The starting design was a nanobody modelled against an N-acetylmuramoyl-L-alanine amidase domain-containing protein from Hyphomicrobiales.

Target sequence: MPAPAKPITASIIPSDWMPAAKMQWVIVHWTAGTHTASENDRSHYHILIEGSGKPVRGIPSIKLNEVVKVGSPYAGHTLNCNTGAIGVSMCCMGGAVESPFSAAKYPMTRTGDTMTSAVADLCRRYSIPATDTTVLSHAEVQNNLGIQQRGKWDFTRLAFDPTAVGGKACGDKMRAEVRAKFS

Starting nanobody: QVQLQESGGGLVQAGGSLRLSCAASGRTDSIVNMGWFRQAPGKEREFVAAIDLKEGGPYDADSVKGRFAISRDNAKNTVYLQMNSLKPEDTAVYYCAADLYSDGDVPNGEYAYWGQGTQVTVSS

Modelled complex:
Amino acid sequence: MPAPAKPITASIIPSDWMPAAKMQWVIVHWTAGTHTASENDRSHYHILIEGSGKPVRGIPSIKLNEVVKVGSPYAGHTLNCNTGAIGVSMCCMGGAVESPFSAAKYPMTRTGDTMTSAVADLCRRYSIPATDTTVLSHAEVQNNLGIQQRGKWDFTRLAFDPTAVGGKACGDKMRAEVRAKFS
Amino acid sequence: QVQLQESGGGLVQAGGSLRLSCAASGRTDSIVNMGWFRQAPGKEREFVAAIDLKEGGPYDADSVKGRFAISRDNAKNTVYLQMNSLKPEDTAVYYCAADLYSDGDVPNGEYAYWGQGTQVTVSS
Repeated sequence: MPAPAKPITASIIPSDWMPAAKMQWVIVHWTAGTHTASENDRSHYHILIEGSGKPVRGIPSIKLNEVVKVGSPYAGHTLNCNTGAIGVSMCCMGGAVESPFSAAKYPMTRTGDTMTSAVADLCRRYSIPATDTTVLSHAEVQNNLGIQQRGKWDFTRLAFDPTAVGGKACGDKMRAEVRAKFS
Repeated sequence: QVQLQESGGGLVQAGGSLRLSCAASGRTDSIVNMGWFRQAPGKEREFVAAIDLKEGGPYDADSVKGRFAISRDNAKNTVYLQMNSLKPEDTAVYYCAADLYSDGDVPNGEYAYWGQGTQVTVSS
């Protein structure tokens, strides 16, 4: 008897949110706000994940970030790394302090299934592998890509998993979950 | 509320130099990038140069690289554009702009505050 076929992972991001474009990165953030996507949040990311796990469409099209231009309303989510970069943000962590770590009024929840499912959809749609130089957190950008950031730490901590400390540990956990969803 | 005032424009012969200044006032601690843009008659406004006030890296448009240099004073309230080897095609109104948002590309930032502009005219 042949082995059963692997289940096909259903897309959670509607196809019309993912227009044709040549994209190189998926960069994952938190909003540093409430669990609800504000209008300001929506203007700076392509996909947002609310505290409930609900995906929300950002106002900028992913197409606007294929090549950013002066005056374009592209999603500005990662300093000097916006051309080719899809921004995905979790609505959480308003008021958080990195050191010493103190979870915010709106802590990150264990709703990462929606975030990693959304990232997997994007990786499939745009042919982006899930490596630490192509799918990464904002906190990993400076070390992994050599592009200076202004002390961003989303996410070097996970409020639901204190054993993951640092951008690499948290990012590796995210990437492993994304890869598990490719098939 | 950020207010920007340019100075230093004028008429100069080709090959000459000018130094533009932009003084910022108001909530200057909120500014993360300051930049220079220019607009010639009948053309769209274009990026010239910018400086990241937090990390210090200058950014120059290819058309002016090697000829123009952006810098700032120690108090971070004034930025300068040194313009050398000026050409007639550099003739334009030059605008200072301030970007308060930290995560855009610096040349393509959300420049929300603008000066009134200073004319630079380069005669042949």

Residues are numbered sequentially along each chain, not by an antibody scheme. All structures and outcomes were computed rather than measured.

The nanobody sat mainly on target loops. Its CDR3 lay along the target's V68–N82 stretch, with binder D103 also forming a salt bridge to target K152. Binder N33 in CDR1 and D52, K54 and E55 in CDR2 gathered around target R150. Each variant was built from, and compared with, the best design up to that point, called the reference. Swaps always name binder residues.

## Variant 1: position 32 with 102

V32I + S102T was strongly disfavored by the calculation, and no reliable pose emerged. V32 in CDR1 had only grazed target R150, while S102 in CDR3 had hydrogen-bonded to it through the backbone. Each swap added just one carbon, and the contacts did not explain so large a loss.

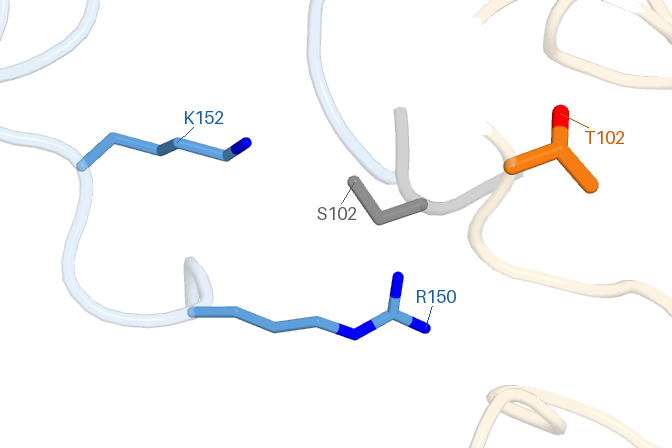
S102T overlaid on the reference pose near target R150 and K152, with the old side chain gray, the new one orange and target residues blue. Each close-up shows one of several predicted models, with close polar atoms joined by dashes; the description keeps to bonds found in a majority of the models.

## Variant 2: position 33 with 59

N33D + Y59F was predicted to diminish binding sharply. N33 had hydrogen-bonded to target R150, and Y59 in CDR2 to target N80. Phenylalanine lacks tyrosine's bonding hydroxyl, and aspartate cannot donate hydrogen bonds as asparagine does. With no dependable pose, either could have been responsible.

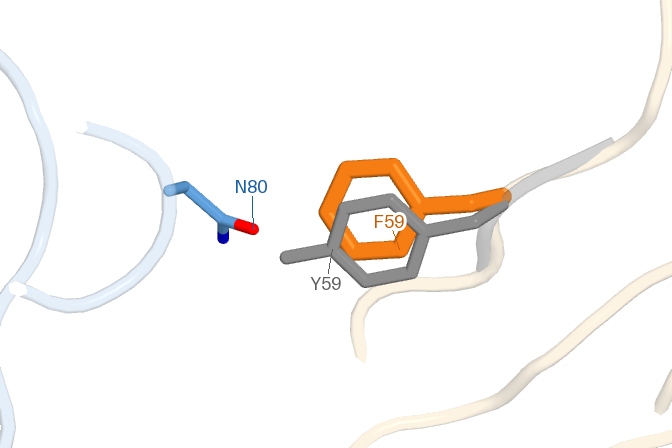
Y59F overlaid on the reference pose beside target N80.

## Variant 3: position 104

G104A was computed to be unfavorable. The CDR3 glycine had lightly brushed target Y74, G76, L79, N80 and N82. Alanine packed against Y74, but binder N33 and E55 lost their contacts with target R150, and binder Y101 its packing on target H44. The added methyl may have shifted the nanobody's seating.

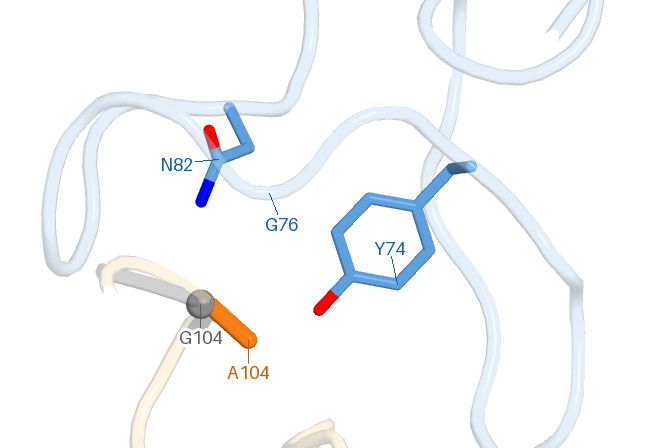
G104A with target Y74, G76 and N82.

## Variant 4: position 102 with 104

S102T + G104L was expected to hurt greatly. The backbone bond from S102 to target R150 could not be assessed, because the complex had no trustworthy pose. Leucine may have crowded the space around G104, although S102T had also been part of variant 1.

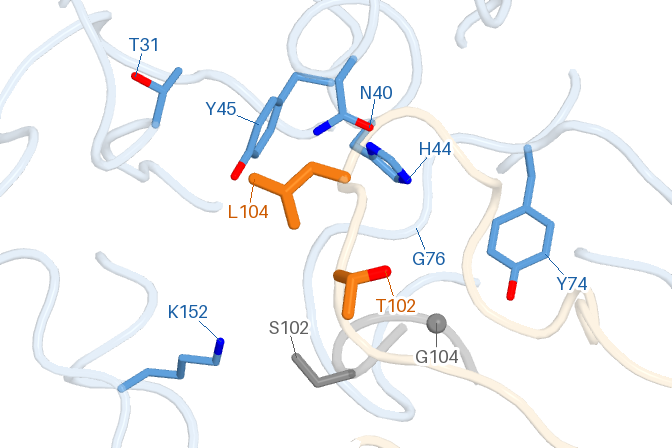
G104L + S102T overlaid on the reference pose near target H44, Y74, G76 and K152.

## Variant 5: position 103 with 109

The calculation strongly disfavored D103N + G109F, leaving the pose uncertain. D103 had paired its backbone with target T78 and L79 and its charge with K152; asparagine cannot make that salt bridge. Phenylalanine also put a large ring where G109 had skimmed target Y74, so the two effects were inseparable.

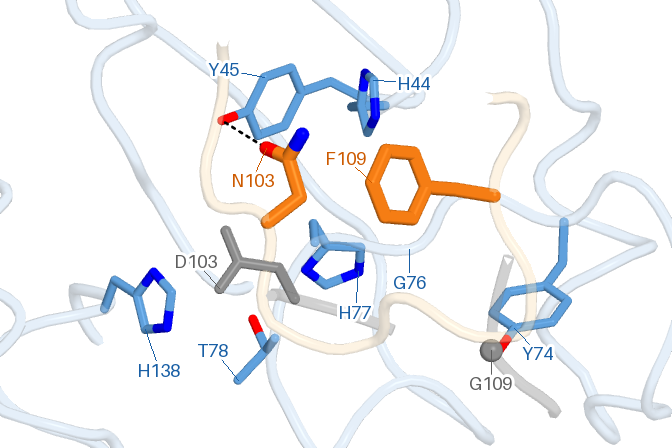
D103N + G109F with target Y74, H77, T78 and H138.

## Variant 6: position 101 with 104

Y101L + G104H was computed to be highly unfavorable. Y101 in CDR3 had rested against target H44 and G76 and hydrogen-bonded to the G76 backbone. Leucine lacks its ring and hydroxyl, while histidine added bulk at 104. Either might explain why no convincing pose was found.

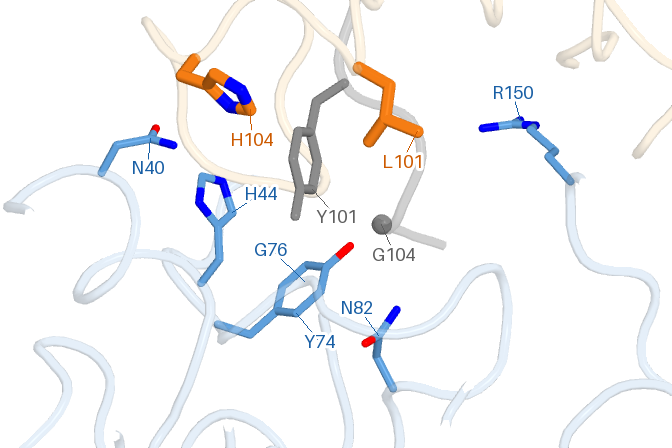
Y101L + G104H overlaid on the reference pose near target H44, Y74 and G76.

## Variant 7: position 105

D105R was predicted to diminish binding severely, with no reliable pose. D105 in CDR3 had hydrogen-bonded to the backbone of target N80, C81 and N82 and to the N82 side chain. A carboxylate is well suited to accepting bonds from backbone NH groups; arginine, a long, positive donor, probably could not take over.

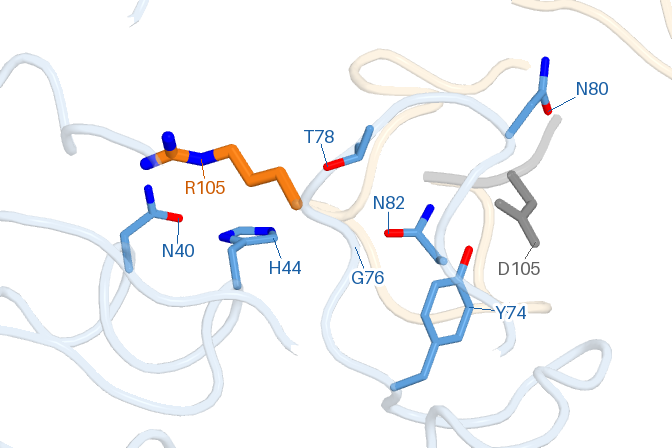
D105R overlaid on the reference pose near target Y74, N80 and N82.

## Variant 8: position 33

N33Y was expected to hurt badly, and the nanobody could no longer be placed with confidence. The small amide had hydrogen-bonded to target R150. A tyrosine ring was plausibly too large for the cluster of binder residues around that arginine.

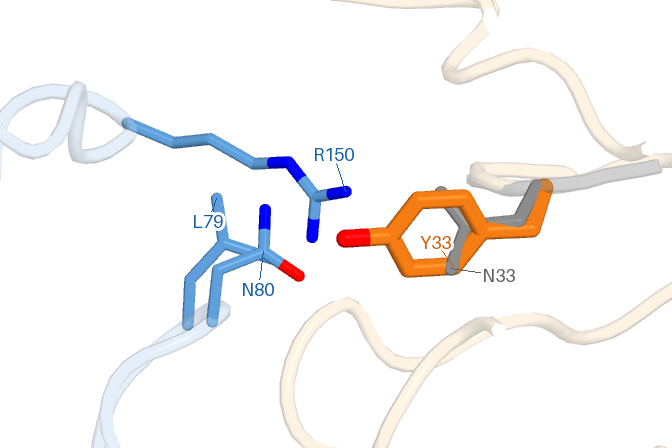
N33Y overlaid on the reference pose near target L79, N80 and R150.

## Variant 9: position 102

S102D was favored by the calculation and became the reference. Aspartate kept serine's backbone bond to target R150, added salt bridges to R150 and K152, and packed against K152. Engaging both basic side chains probably accounted for the gain.

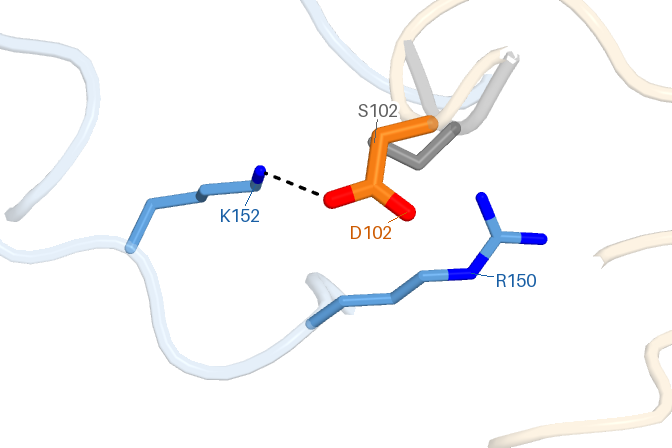
S102D with target R150 and K152.

## Variant 10: position 104 with 110

G104A + E110R was predicted to boost binding, and both swaps were carried forward. Alanine traded a backbone bond to target N80 for packing on Y74. E110 in CDR3 had hydrogen-bonded to target H44; arginine instead bonded to the S72 and Y74 backbone and lay against P73 and Y74.

Binder F37, in the framework, gained packing on target V70, and binder G109 a backbone bond to target G71, while binder D102, D103 and D105 each lost a contact. G104A alone had been unfavorable in the starting design, which pointed toward arginine without isolating it.

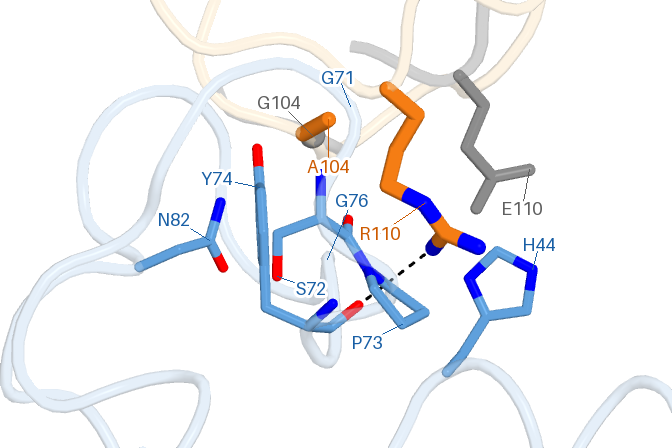
G104A + E110R with target H44, S72, P73 and Y74.

## Variant 11: position 57 with 107

G57S + P107V was computed to be favorable and became the reference. Position 57 in CDR2 made no lasting target contact before or after. In CDR3, proline had grazed target V70 and N80, and valine grazed only V70. These contacts did not explain the gain, though both swaps could alter loop shape.

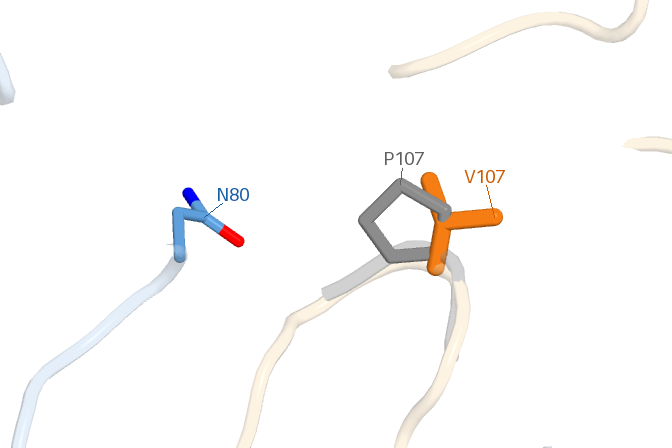
P107V beside target N80.

## Variant 12: position 110

R110N was strongly disfavored by the calculation. In the current reference, arginine bonded to the backbone of target S43 and Y74 and packed on P73 and Y74. Asparagine kept the S43 and P73 contacts but lost Y74, and binder D105 lost its bond to target C81. Arginine's reach therefore seemed important.

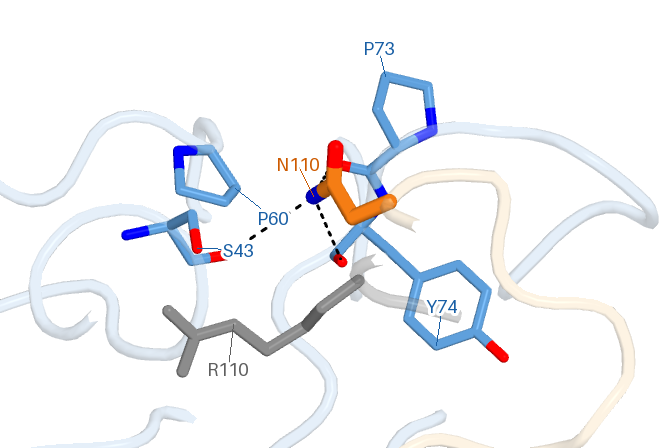
R110N near target S43, P73 and Y74, with the old binder overlaid on the new pose.

## Variant 13: position 103 with 111

D103H + Y111K was expected to hurt considerably and gave no dependable pose. Histidine removed the negative charge that had paired with target K152, whereas Y111 in CDR3 had only brushed target V70. That made position 103 the likelier cause, though neither swap was tested alone.

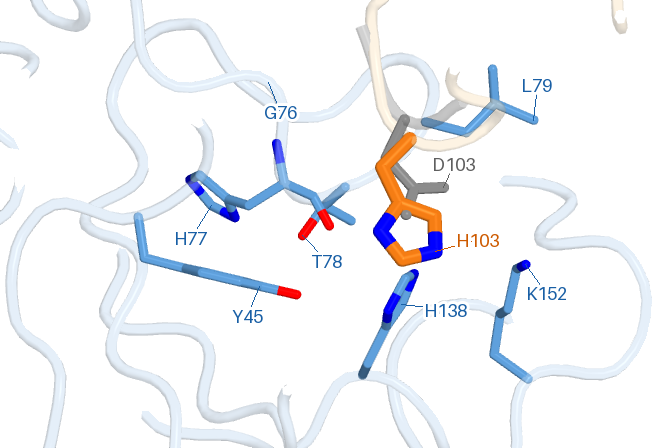
D103H with target H77, T78, L79 and K152.

## Variant 14: position 101 with 104

Y101K + A104Q was predicted to diminish binding. Lysine only skimmed target S43 and H44, whereas tyrosine had packed on H44; glutamine still packed on target Y74. Binder S57 gained a hydrogen bond to target Q148, but binder D103 lost its bond to the L79 backbone, and R110 those to S43 and Y74. Together, the swaps apparently loosened CDR3.

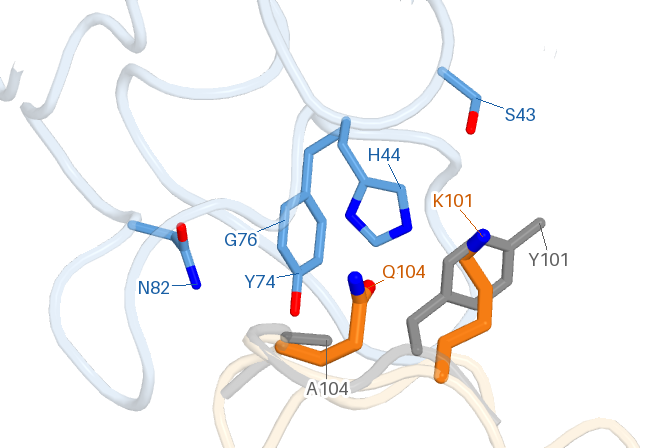
Y101K + A104Q with target S43, H44 and Y74.

## Variant 15: position 52 with 109

D52T + G109L was computed to be very unfavorable, and its pose was unresolved. Threonine could not maintain the D52 salt bridge to target R150. Leucine may also have disturbed the close backbone pairing of G109 with target G71.

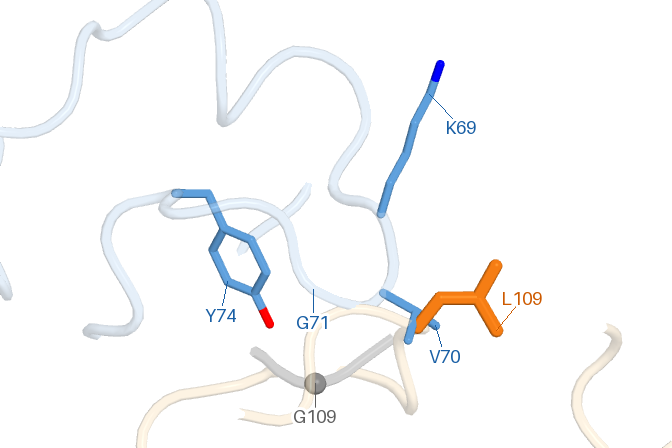
G109L overlaid on the reference pose near target V70, G71 and Y74.

## Variant 16: position 102

D102Y was computed to be roughly neutral, so aspartate stayed. Tyrosine kept the backbone bond to target R150 and replaced the salt bridges with packing on R150 and K152. Aromatic rings sit well against cationic side chains, suggesting that engaging this pair mattered more than carrying a charge.

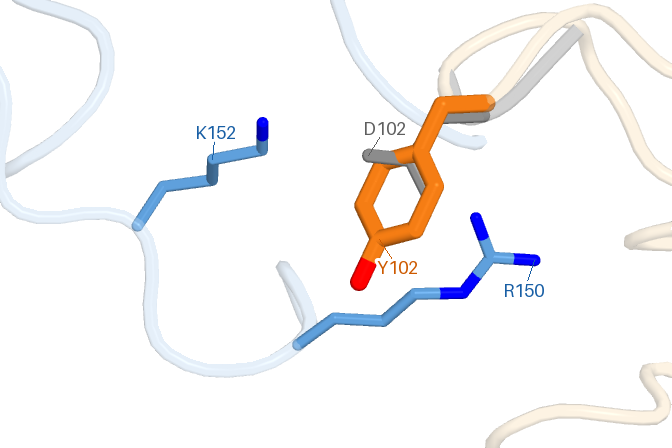
D102Y with target R150 and K152.

## Variant 17: position 105 with 110

The calculation disfavored D105E + R110N. Glutamate still hydrogen-bonded to target C81 and N82 and added packing on V68, but lost the bond to the N80 backbone. Asparagine gave up arginine's bonds and packing, merely brushing target S72 and Y74. The loss was milder than with R110N alone, suggesting that glutamate was tolerated in this setting.

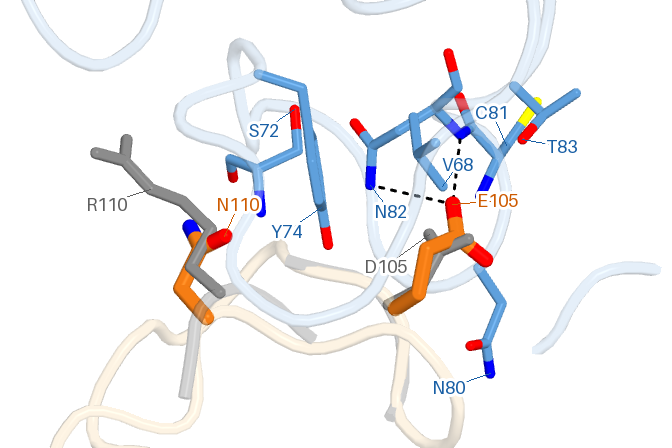
D105E + R110N with target V68, Y74, N80, C81 and N82.

## The final design and the target's preferences

The best design was variant 11, carrying G57S + S102D + G104A + P107V + E110R. It was strongly favored over the start by the calculation, and its modelled interface was confident.

Final nanobody: QVQLQESGGGLVQAGGSLRLSCAASGRTDSIVNMGWFRQAPGKEREFVAAIDLKEGSPYDADSVKGRFAISRDNAKNTVYLQMNSLKPEDTAVYYCAADLYDDADVVNGRYAYWGQGTQVTVSS

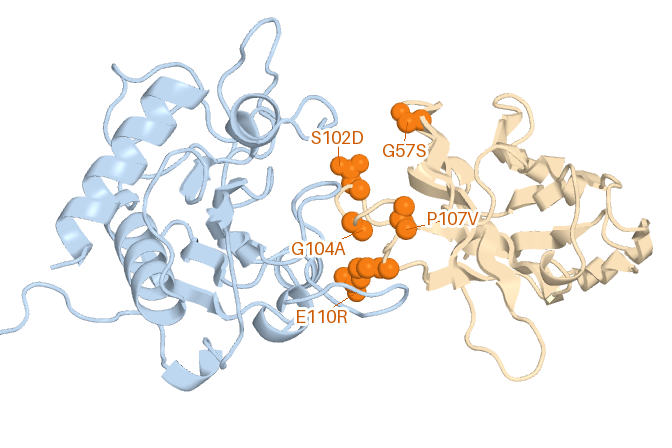
The whole final complex, with the target pale blue, the binder pale orange and the side chains that differ from the start as orange spheres.

The predictions favored a binder that engaged three parts of the target. At target R150 and K152, they favored aspartate or tyrosine at binder 102, supported by N33, D52 and D103. At target N80–N82, they favored an acidic hydrogen-bond acceptor at binder 105. At target P73 and Y74, they favored arginine at binder 110, long enough both to pack and to bond to the backbone.

The clearest things to avoid, by prediction, were arginine at 105, tyrosine at 33 and asparagine at 110. Bulk at 104 or 109 and replacement of D52, Y59, Y101 or D103 also accompanied computed losses, but only in paired swaps, so those cautions were less certain. Even alanine at 104 depended on context, appearing in a favored design only alongside D102 and R110.